# Nanobody swaps against a bacterial thioredoxin-like protein

The target was a bacterial thioredoxin-like fold domain-containing protein.

Target sequence: MELKVLGGGCANCHKLEQLCRQVVDELGFQASVELVTDIKEIMKYGIMSTPALVVNGKVAVAGRVPDKARLTSILTSAAAE

Starting nanobody, numbered sequentially along the chain: AVQLQASGGGFVQPGGSLRLSCAASGFTLELAVIGWFRQAPGKEREFVSYIEIEDGSTYYEDSVKGRFTISRDNSKNTVYLQMNSLRAEDTATYYCAAFVLDEETGEYYAYWGQGTQVTVSS

This is the structural model for those sequences.
């Protein structure tokens, strides 16, 4: 499972990254978490704003940091694939 | 207020050409990365091409490379997408967007124009 956090290095971008790492660790997922900061790579996803979460190449959340329950649901669904 | 207006769409036969325009108002394009995107009915919006205004560098998705050319006219605050050798699969609503950094928050924000329809059919 591949997680990419899209952002320019903002506080919310780091918060989302940390929350992703926390949930991955707590649930024992085999996942990579990467922060993507290059606008030319970010824009190809066509999002309205950062921070955004990309799970296995698909945008799952954009423009906000989801709460832990919502993030857990997103990642659990992605792991079941 | 930042606004983008996409225009120049229409009906064209396969092999034909169209030029789309993306005119900006409410800001100058000097420090933006401008992208073209398209969305066909029942499909997700897909990236087509970008131009970085500051240095003029361009990039094209593989499906359009060699057929589409992105360019700019800073005096008119406008970006163009020249579409040649059009195919039926190019049929979509085309959108332009400007991606800018909010320096206060460090977050990127996209400003999207309204779409223009391109239909390629015999």
């Amino acid at each position: 499972m591949e997680l990419k956090v899209l952002g320019g290095g903002c506080a919310n971008c780091h918060k989302l990254e940390q929350l992703c790492r926390q949930v991955v660790d707590e649930l024992g997922f085999q996942a990579s978490v990467e922060l993507v900061t290059d606008i030319k790579e970010i824009m190809k996803y066509g999002i309205m704003s950062t921070p955004a979460l990309v799970v296995n190449g698909k945008v799952a959340v954009a423009g906000r940091v989801p709460d832990k329950a919502r993030l857990t649901s997103i990642l659990t669904s992605a792991a079941a694939e | 207020a930042v606004q983008l207006q996409a225009s120049g769409g229409g009906f064209v036969q396969p092999g034909g050409s169209l030029r789309l325009s993306c005119a900006a108002s409410g800001f100058t394009l000097e420090l933006a990365v401008i992208g073209w995107f398209r969305q066909a009915p029942g499909k997700e919006r897909e990236f087509v091409s970008y131009i970085e205004i500051e240095d003029g560098s361009t990039y094209y998705e593989d499906s359009v490379k060699g057929r589409f050319t992105i360019s700019r006219d800073n005096s008119k605050n406008t970006v163009y997408l020249q579409m040649n050798s059009l195919r039926a699969e190019d049929t979509a609503t085309y959108y332009c967007a400007a991606f800018v950094l909010d320096e206060e928050t460090g977050e990127y924000y996209a400003y999207w124009g309204q779409g223009t329809q391109v239909t390629v059919s015999s």

All structures and binding changes described here are computed predictions, not experimental observations.

## CDR3 along the target's loops

Round 1 tried Y109I, after which the binder's predicted affinity was about level with that of the parent sequence, the best design so far. Tyr109 in CDR3 had rested against target Ser49, whereas isoleucine only grazed Met48 and Ser49. The aromatic ring was apparently dispensable when a branched hydrocarbon took its place. The swap was not kept.

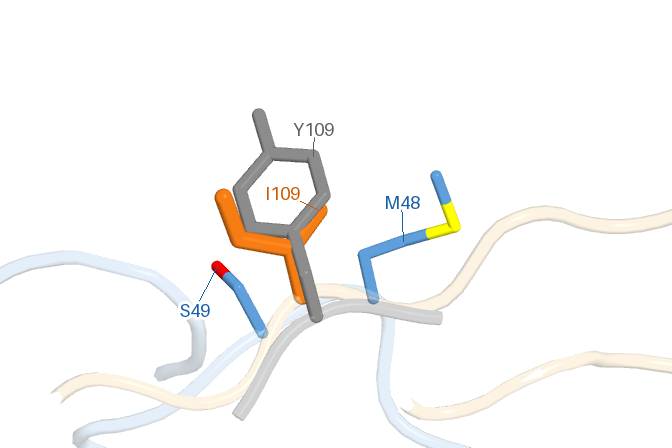
Y109I beside target Met48 and Ser49, with the old side chain in gray, the new one in orange and target residues in blue. Here and below, any dashes link polar atoms that lie close in one sampled model; the text goes by what most predictions agree on, which may be fewer bonds.

Under G106T, in round 2, the computed affinity hardly moved from that of the parent sequence. Gly106 in CDR3 had lain at the fringe of target Gly8 and Cys10. Threonine leaned on Cys10 and hydrogen-bonded to its backbone. The cost of stripping water from a hydroxyl, or of losing glycine's flexibility, may have offset the new bond. Gly106 stayed.

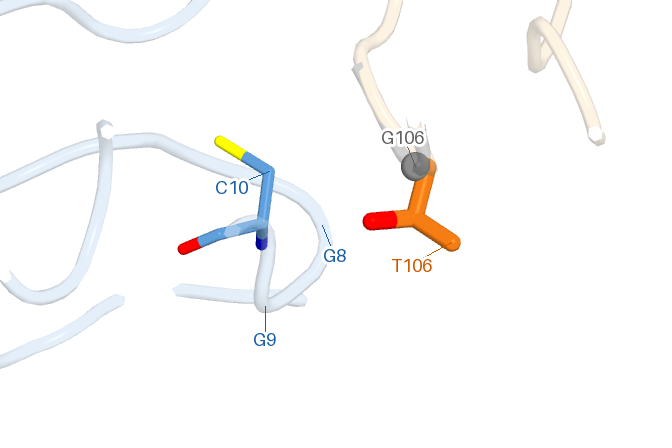
G106T with target Gly8, Gly9 and Cys10.

In round 3, the A110M variant showed better predicted binding than the parent sequence. Ala110 in CDR3 had touched target Met48 and shared a backbone hydrogen bond with it. Methionine preserved this arrangement and also reached target Met43 and Gly46. Its long, flexible, nonpolar side chain probably filled space between the target's helix and the following loop that alanine had left open.

Elsewhere, binder Val33 gained contact with target Lys40, and binder Phe99 with Ile42 and Ile47, while some packing was lost, including that of binder Trp112 on Gly46. A110M was carried forward.

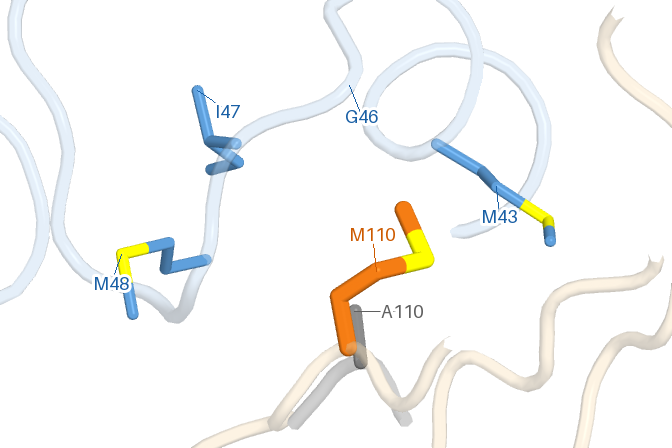
A110M with target Met43, Gly46, Ile47 and Met48.

Given M110S, the round 4 variant was expected to fall short of the parent sequence in binding. Serine held on to target Met48 and added hydrogen bonds to the backbone of Ile47 and Met48, but it no longer reached Met43 or Gly46. Binder Val33 also let go of target Lys40, and Phe99 of Ile42. The added polar bonds seemed a poor trade for methionine's nonpolar reach, and Met110 was retained.

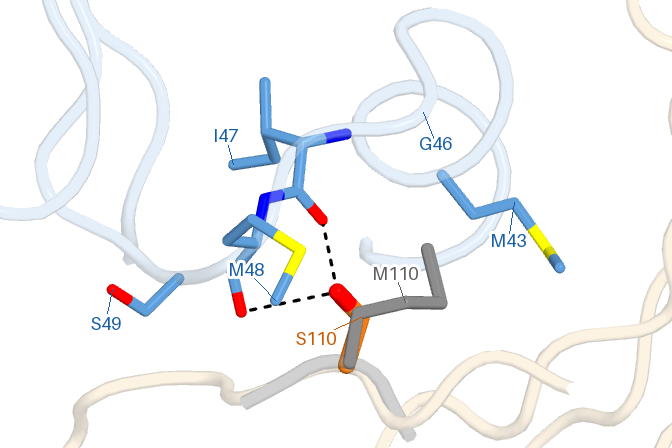
M110S with target Met43 and the stretch from Gly46 to Ser49.

## CDR3 between the target's helix and loops

Round 5 brought Y108M, which was predicted to enhance affinity over the parent sequence. In that parent, Tyr108 of CDR3 lay against target Ile39 and was hydrogen-bonded through its backbone to Thr50. Methionine kept those bonds and fitted against Ile39, Ile42 and Thr50. A pliable chain may have settled among the helix's isoleucines more easily than a rigid ring with a polar tip. Binder Glu107 lost its hydrogen bond to target Asn12, and binder Phe99 its contact with Thr50. Y108M joined A110M in the parent sequence.

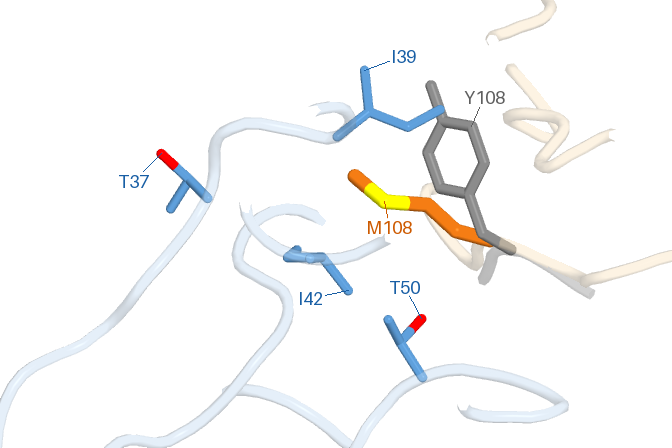
Y108M with target Thr37, Ile39, Ile42 and Thr50.

After E107H, in round 6, the binder showed a modelled loss in affinity relative to the parent sequence. Glu107 in CDR3 had sat against target Cys10. Histidine did the same and added a hydrogen bond to the backbone of target Thr50, so the contacts did not explain the loss. Glu107 remained.

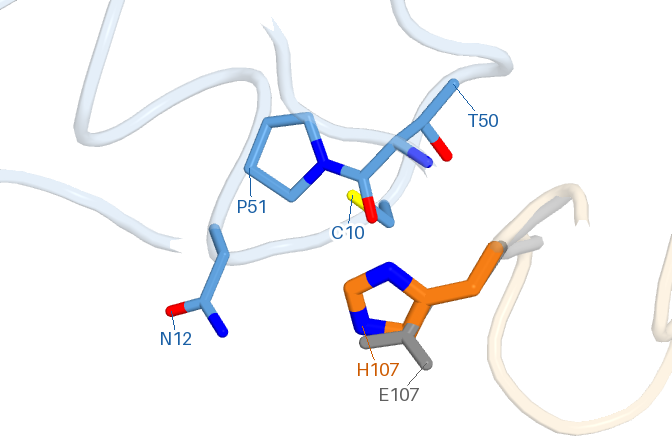
E107H with target Cys10, Asn12, Thr50 and Pro51.

Under Y109G, in round 7, predicted affinity dropped far below that of the parent sequence. Binder Tyr109 had covered target Ser49, but glycine made no lasting contact. Its CDR3 neighbours changed too: Glu107 left target Cys10, and Met108 lost its backbone-to-backbone hydrogen bond with Thr50. New contacts, including binder Leu101 against target Gly8 and Ile39, did not compensate.

Since isoleucine had been tolerated here, the likely problem was the absence of any side chain, which may have loosened the stretch of CDR3 that pairs with the target backbone. The swap was dropped.

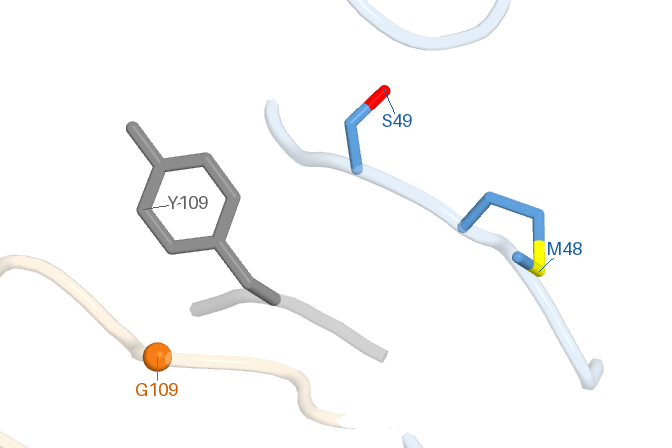
Y109G with target Met48 and Ser49.

In round 8, the M110S variant, now made with Met108 present, showed weaker computed binding than the parent sequence. Serine again bonded to the backbone of target Ile47 and Met48 while giving up Met43 and Gly46, and binder Val33 lost touch with Ile39 and Lys40. A new backbone hydrogen bond between binder Gly106 and target Gly8 did not rescue it. The repeat supported the case for nonpolar reach at this position, and Met110 stayed.

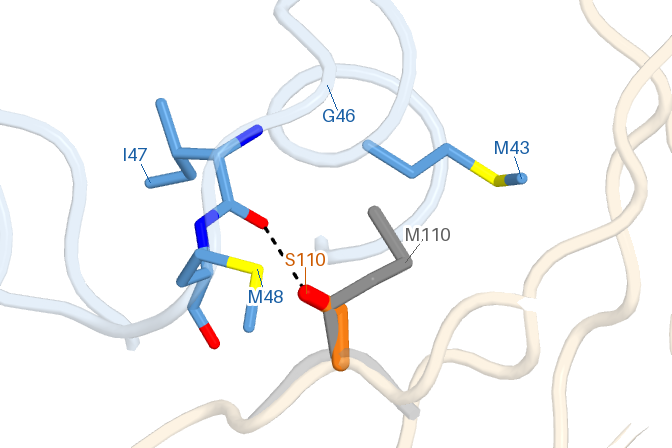
M110S with target Met43, Gly46, Ile47 and Met48.

Given F99M+Y109W, the round 9 variant was expected to surpass the parent sequence in binding. Phe99 in CDR3 had contacted target Ile39, Ile42, Met43 and Ile47, and methionine kept the helix contacts but not Ile47. Binder Trp109 lay on target Ser49, as tyrosine had.

No new partner accounted for the gain. Methionine may have conformed better to the helix, or the larger indole may have covered the loop more fully, but neither swap was tested alone. Both were carried forward.

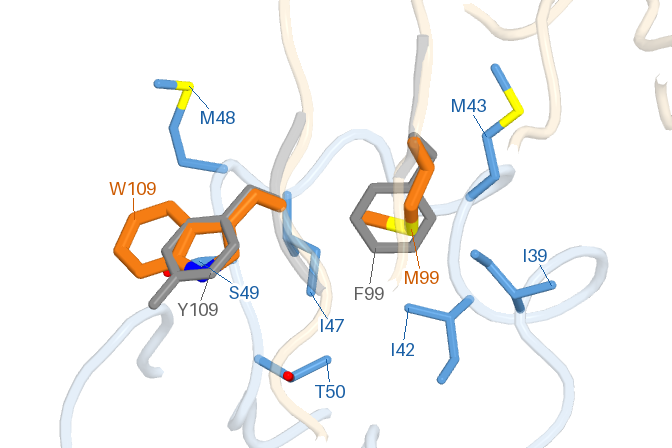
F99M+Y109W with target Ile39, Ile42, Met43 and the stretch from Ile47 to Thr50.

## CDR1 and CDR2 facing the helix

Round 10 brought G35M+S57Y, which was predicted to diminish affinity sharply relative to the parent sequence. Gly35 in CDR1 had only skimmed target Met43, as Ser57 in CDR2 had Lys40. The variant could not be placed reliably on the target, so its contacts were unknown. Both swaps put large side chains where small residues had been, making crowding plausible, but the blame could not be assigned to either. Neither was kept.

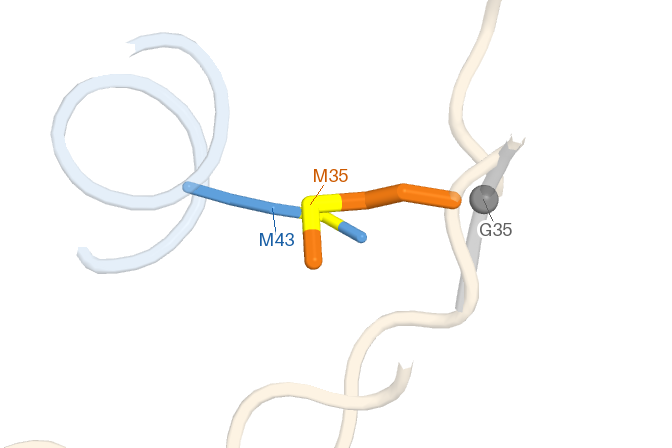
G35M near target Met43, with the variant laid onto the earlier design's pose.

After V33S, in round 11, the binder showed a large predicted loss in affinity against the parent sequence. Val33 in CDR1 had nestled against target Ile39, Lys40 and Met43, and the serine variant gave no trustworthy bound arrangement. Valine's methyl groups suit such a surface, including the hydrocarbon stem of a lysine, and a smaller, polar serine probably left it poorly covered. Val33 was retained.

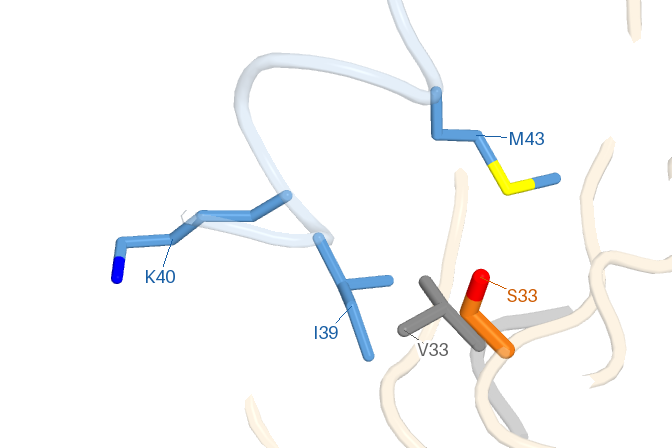
V33S with target Ile39, Lys40 and Met43.

## CDR3 around target Cys10, Ile39 and Thr50

Under E107D, in round 12, modelled affinity moved down from that of the parent sequence. Binder Glu107 had pressed on target Cys10, while aspartate, shorter by a methylene, only brushed Cys10 and Thr50. Because the charge was unchanged, reach appeared to matter. Histidine had reached Cys10 and still fared worse, so glutamate's combination of length, flexibility and charge may be what suited the site. Glu107 stayed.

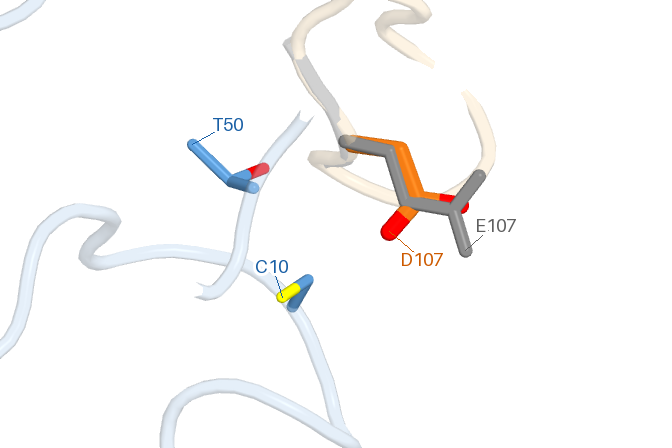
E107D with target Cys10 and Thr50.

In round 13, the M108Q+W109K variant showed greatly reduced predicted binding compared with the parent sequence. Binder Gln108 kept methionine's contacts with target Ile39 and Thr50, backbone hydrogen bonds included, but lost Ile42. Binder Lys109 still lay against target Ser49.

The contacts changed little for so large an effect. Burying an amide beside isoleucine could have been costly, as could replacing a broad ring with a charged chain, and the round did not separate the two. Both swaps were discarded.

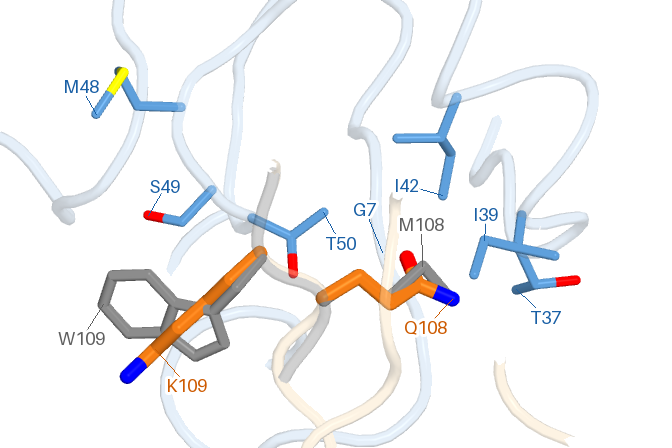
M108Q+W109K with target residues including Ile39, Ile42, Ser49 and Thr50.

Given V100I, the round 14 variant was expected to roughly equal the parent sequence in binding. Valine and isoleucine at this CDR3 position each made only glancing contact with target Ile39, so the extra carbon apparently found nothing more to cover. Val100 remained.

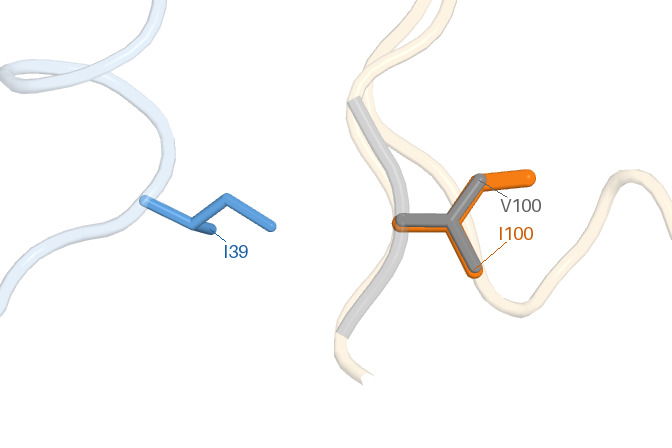
V100I with target Ile39.

## CDR2 and the other loops around the helix

Round 15 brought Y50Q+W109L, which was computed to lower affinity relative to the parent sequence. Tyr50 in CDR2 had lain against target Lys40 and Lys44, and glutamine exchanged that packing for a hydrogen bond to the Lys40 backbone. Leu109 in CDR3 kept tryptophan's contact with target Ser49. Losing a flat ring against the lysine stems may have hurt, but so may the smaller side chain at binder position 109. Neither swap was adopted.

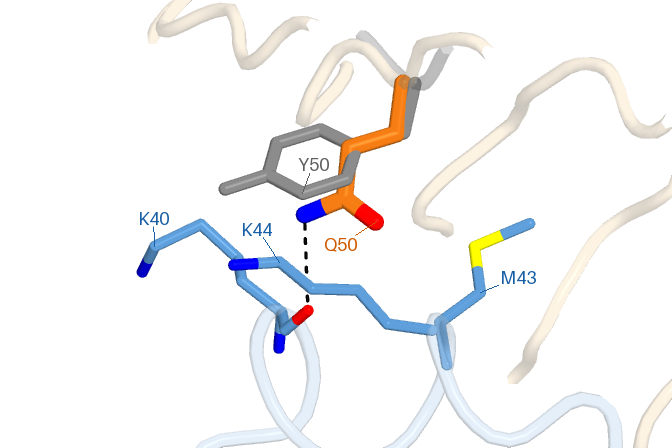
Y50Q with target Lys40, Met43 and Lys44.

After M110H, in round 16, the binder showed a steep fall in predicted affinity from the parent sequence. Met110 in CDR3 had spanned target Met43, Gly46 and Met48, while the histidine variant's placement was too uncertain to read contacts from. A rigid, polar ring was probably a poor match for this space. Alanine, serine and histidine had now all trailed methionine, consistent with a preference for a long, nonpolar chain. Met110 was kept.

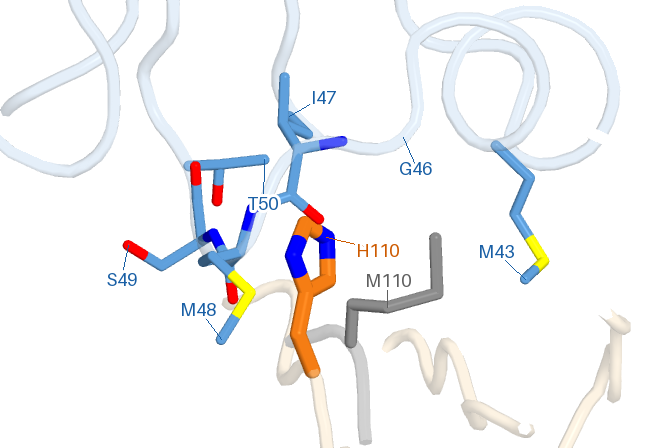
M110H with target Met43 and the stretch from Gly46 to Thr50.

Under Y50F, in round 17, computed affinity moved below that of the parent sequence. Without its hydroxyl, the CDR2 ring kept target Lys44 but traded Lys40 for Met43. Binder Glu52 lost its packing on Lys40 and came near target Asp38, a like charge. Binder Tyr59 shifted from Lys44 to Lys40, and framework Phe37 left target Gly46. The hydroxyl may have helped hold this face of the nanobody in register, although no hydrogen bond from it to the target was seen. Tyr50 stayed.

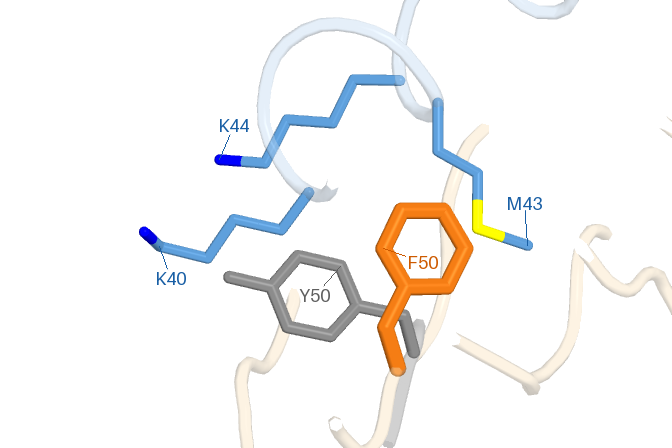
Y50F with target Lys40, Met43 and Lys44.

In round 18, the I34R+L101W variant showed poorer predicted binding than the parent sequence. Arg34 in CDR1, like isoleucine before it, scarcely reached target Met43. Trp101 in CDR3 grazed target Gly8 as well as Ile39, which leucine had also just reached. These marginal contacts did not explain the loss, though either swap might have disturbed the nanobody's own packing. Neither was carried forward.

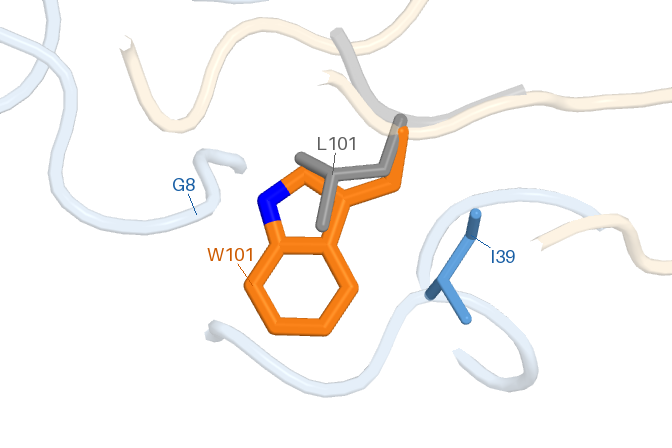
L101W with target Gly8 and Ile39.

## The whole interface

The best design was the one from round 9, carrying F99M+Y108M+Y109W+A110M, all in CDR3. It was predicted to bind far better than the starting nanobody, and its interface was modelled with moderate confidence.

Final sequence: AVQLQASGGGFVQPGGSLRLSCAASGFTLELAVIGWFRQAPGKEREFVSYIEIEDGSTYYEDSVKGRFTISRDNSKNTVYLQMNSLRAEDTATYYCAAMVLDEETGEMWMYWGQGTQVTVSS

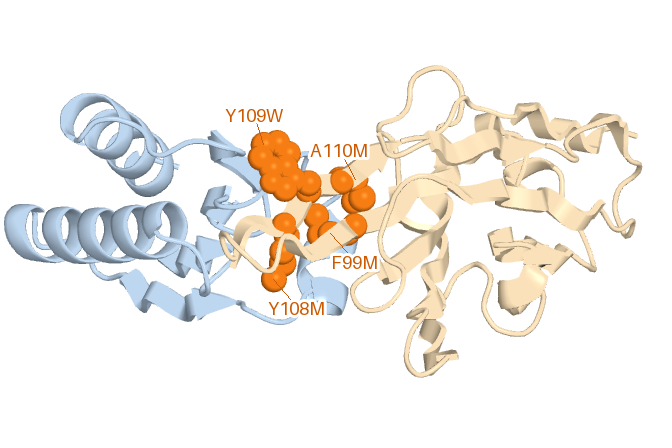
The final complex, with the target in pale blue, the binder in pale orange and the side chains that differ from the start as orange spheres.

The predictions favored nonpolar coverage of target Ile39, Ile42 and Met43, together with backbone pairing from binder positions 108 and 110 to target Thr50 and Met48. Methionine was the best residue tried at both positions, each supported by a single swap. Also favored on the binder were a compact hydrophobic valine at 33, glutamate at 107 against target Cys10, and a substantial side chain at 109 over target Ser49. Met99 and Trp109 were supported only as a pair. Target Lys40 and Lys44 were met by binder Tyr50, preferably with its hydroxyl, alongside Tyr59 and a salt bridge from Glu52 to Lys40. Framework Phe37, Phe47 and Trp112 completed the surface but were never varied.

The predictions argued against polar replacements at binder positions 33 and 110, glycine at 109, and aspartate or histidine at 107. They also disfavored, as pairs, added bulk at 35 and 57 and polar or charged residues at 108 and 109. Extra hydrogen bonds brought no predicted gain where they appeared, so close, flexible nonpolar packing that preserved the backbone pairing was the better-supported choice.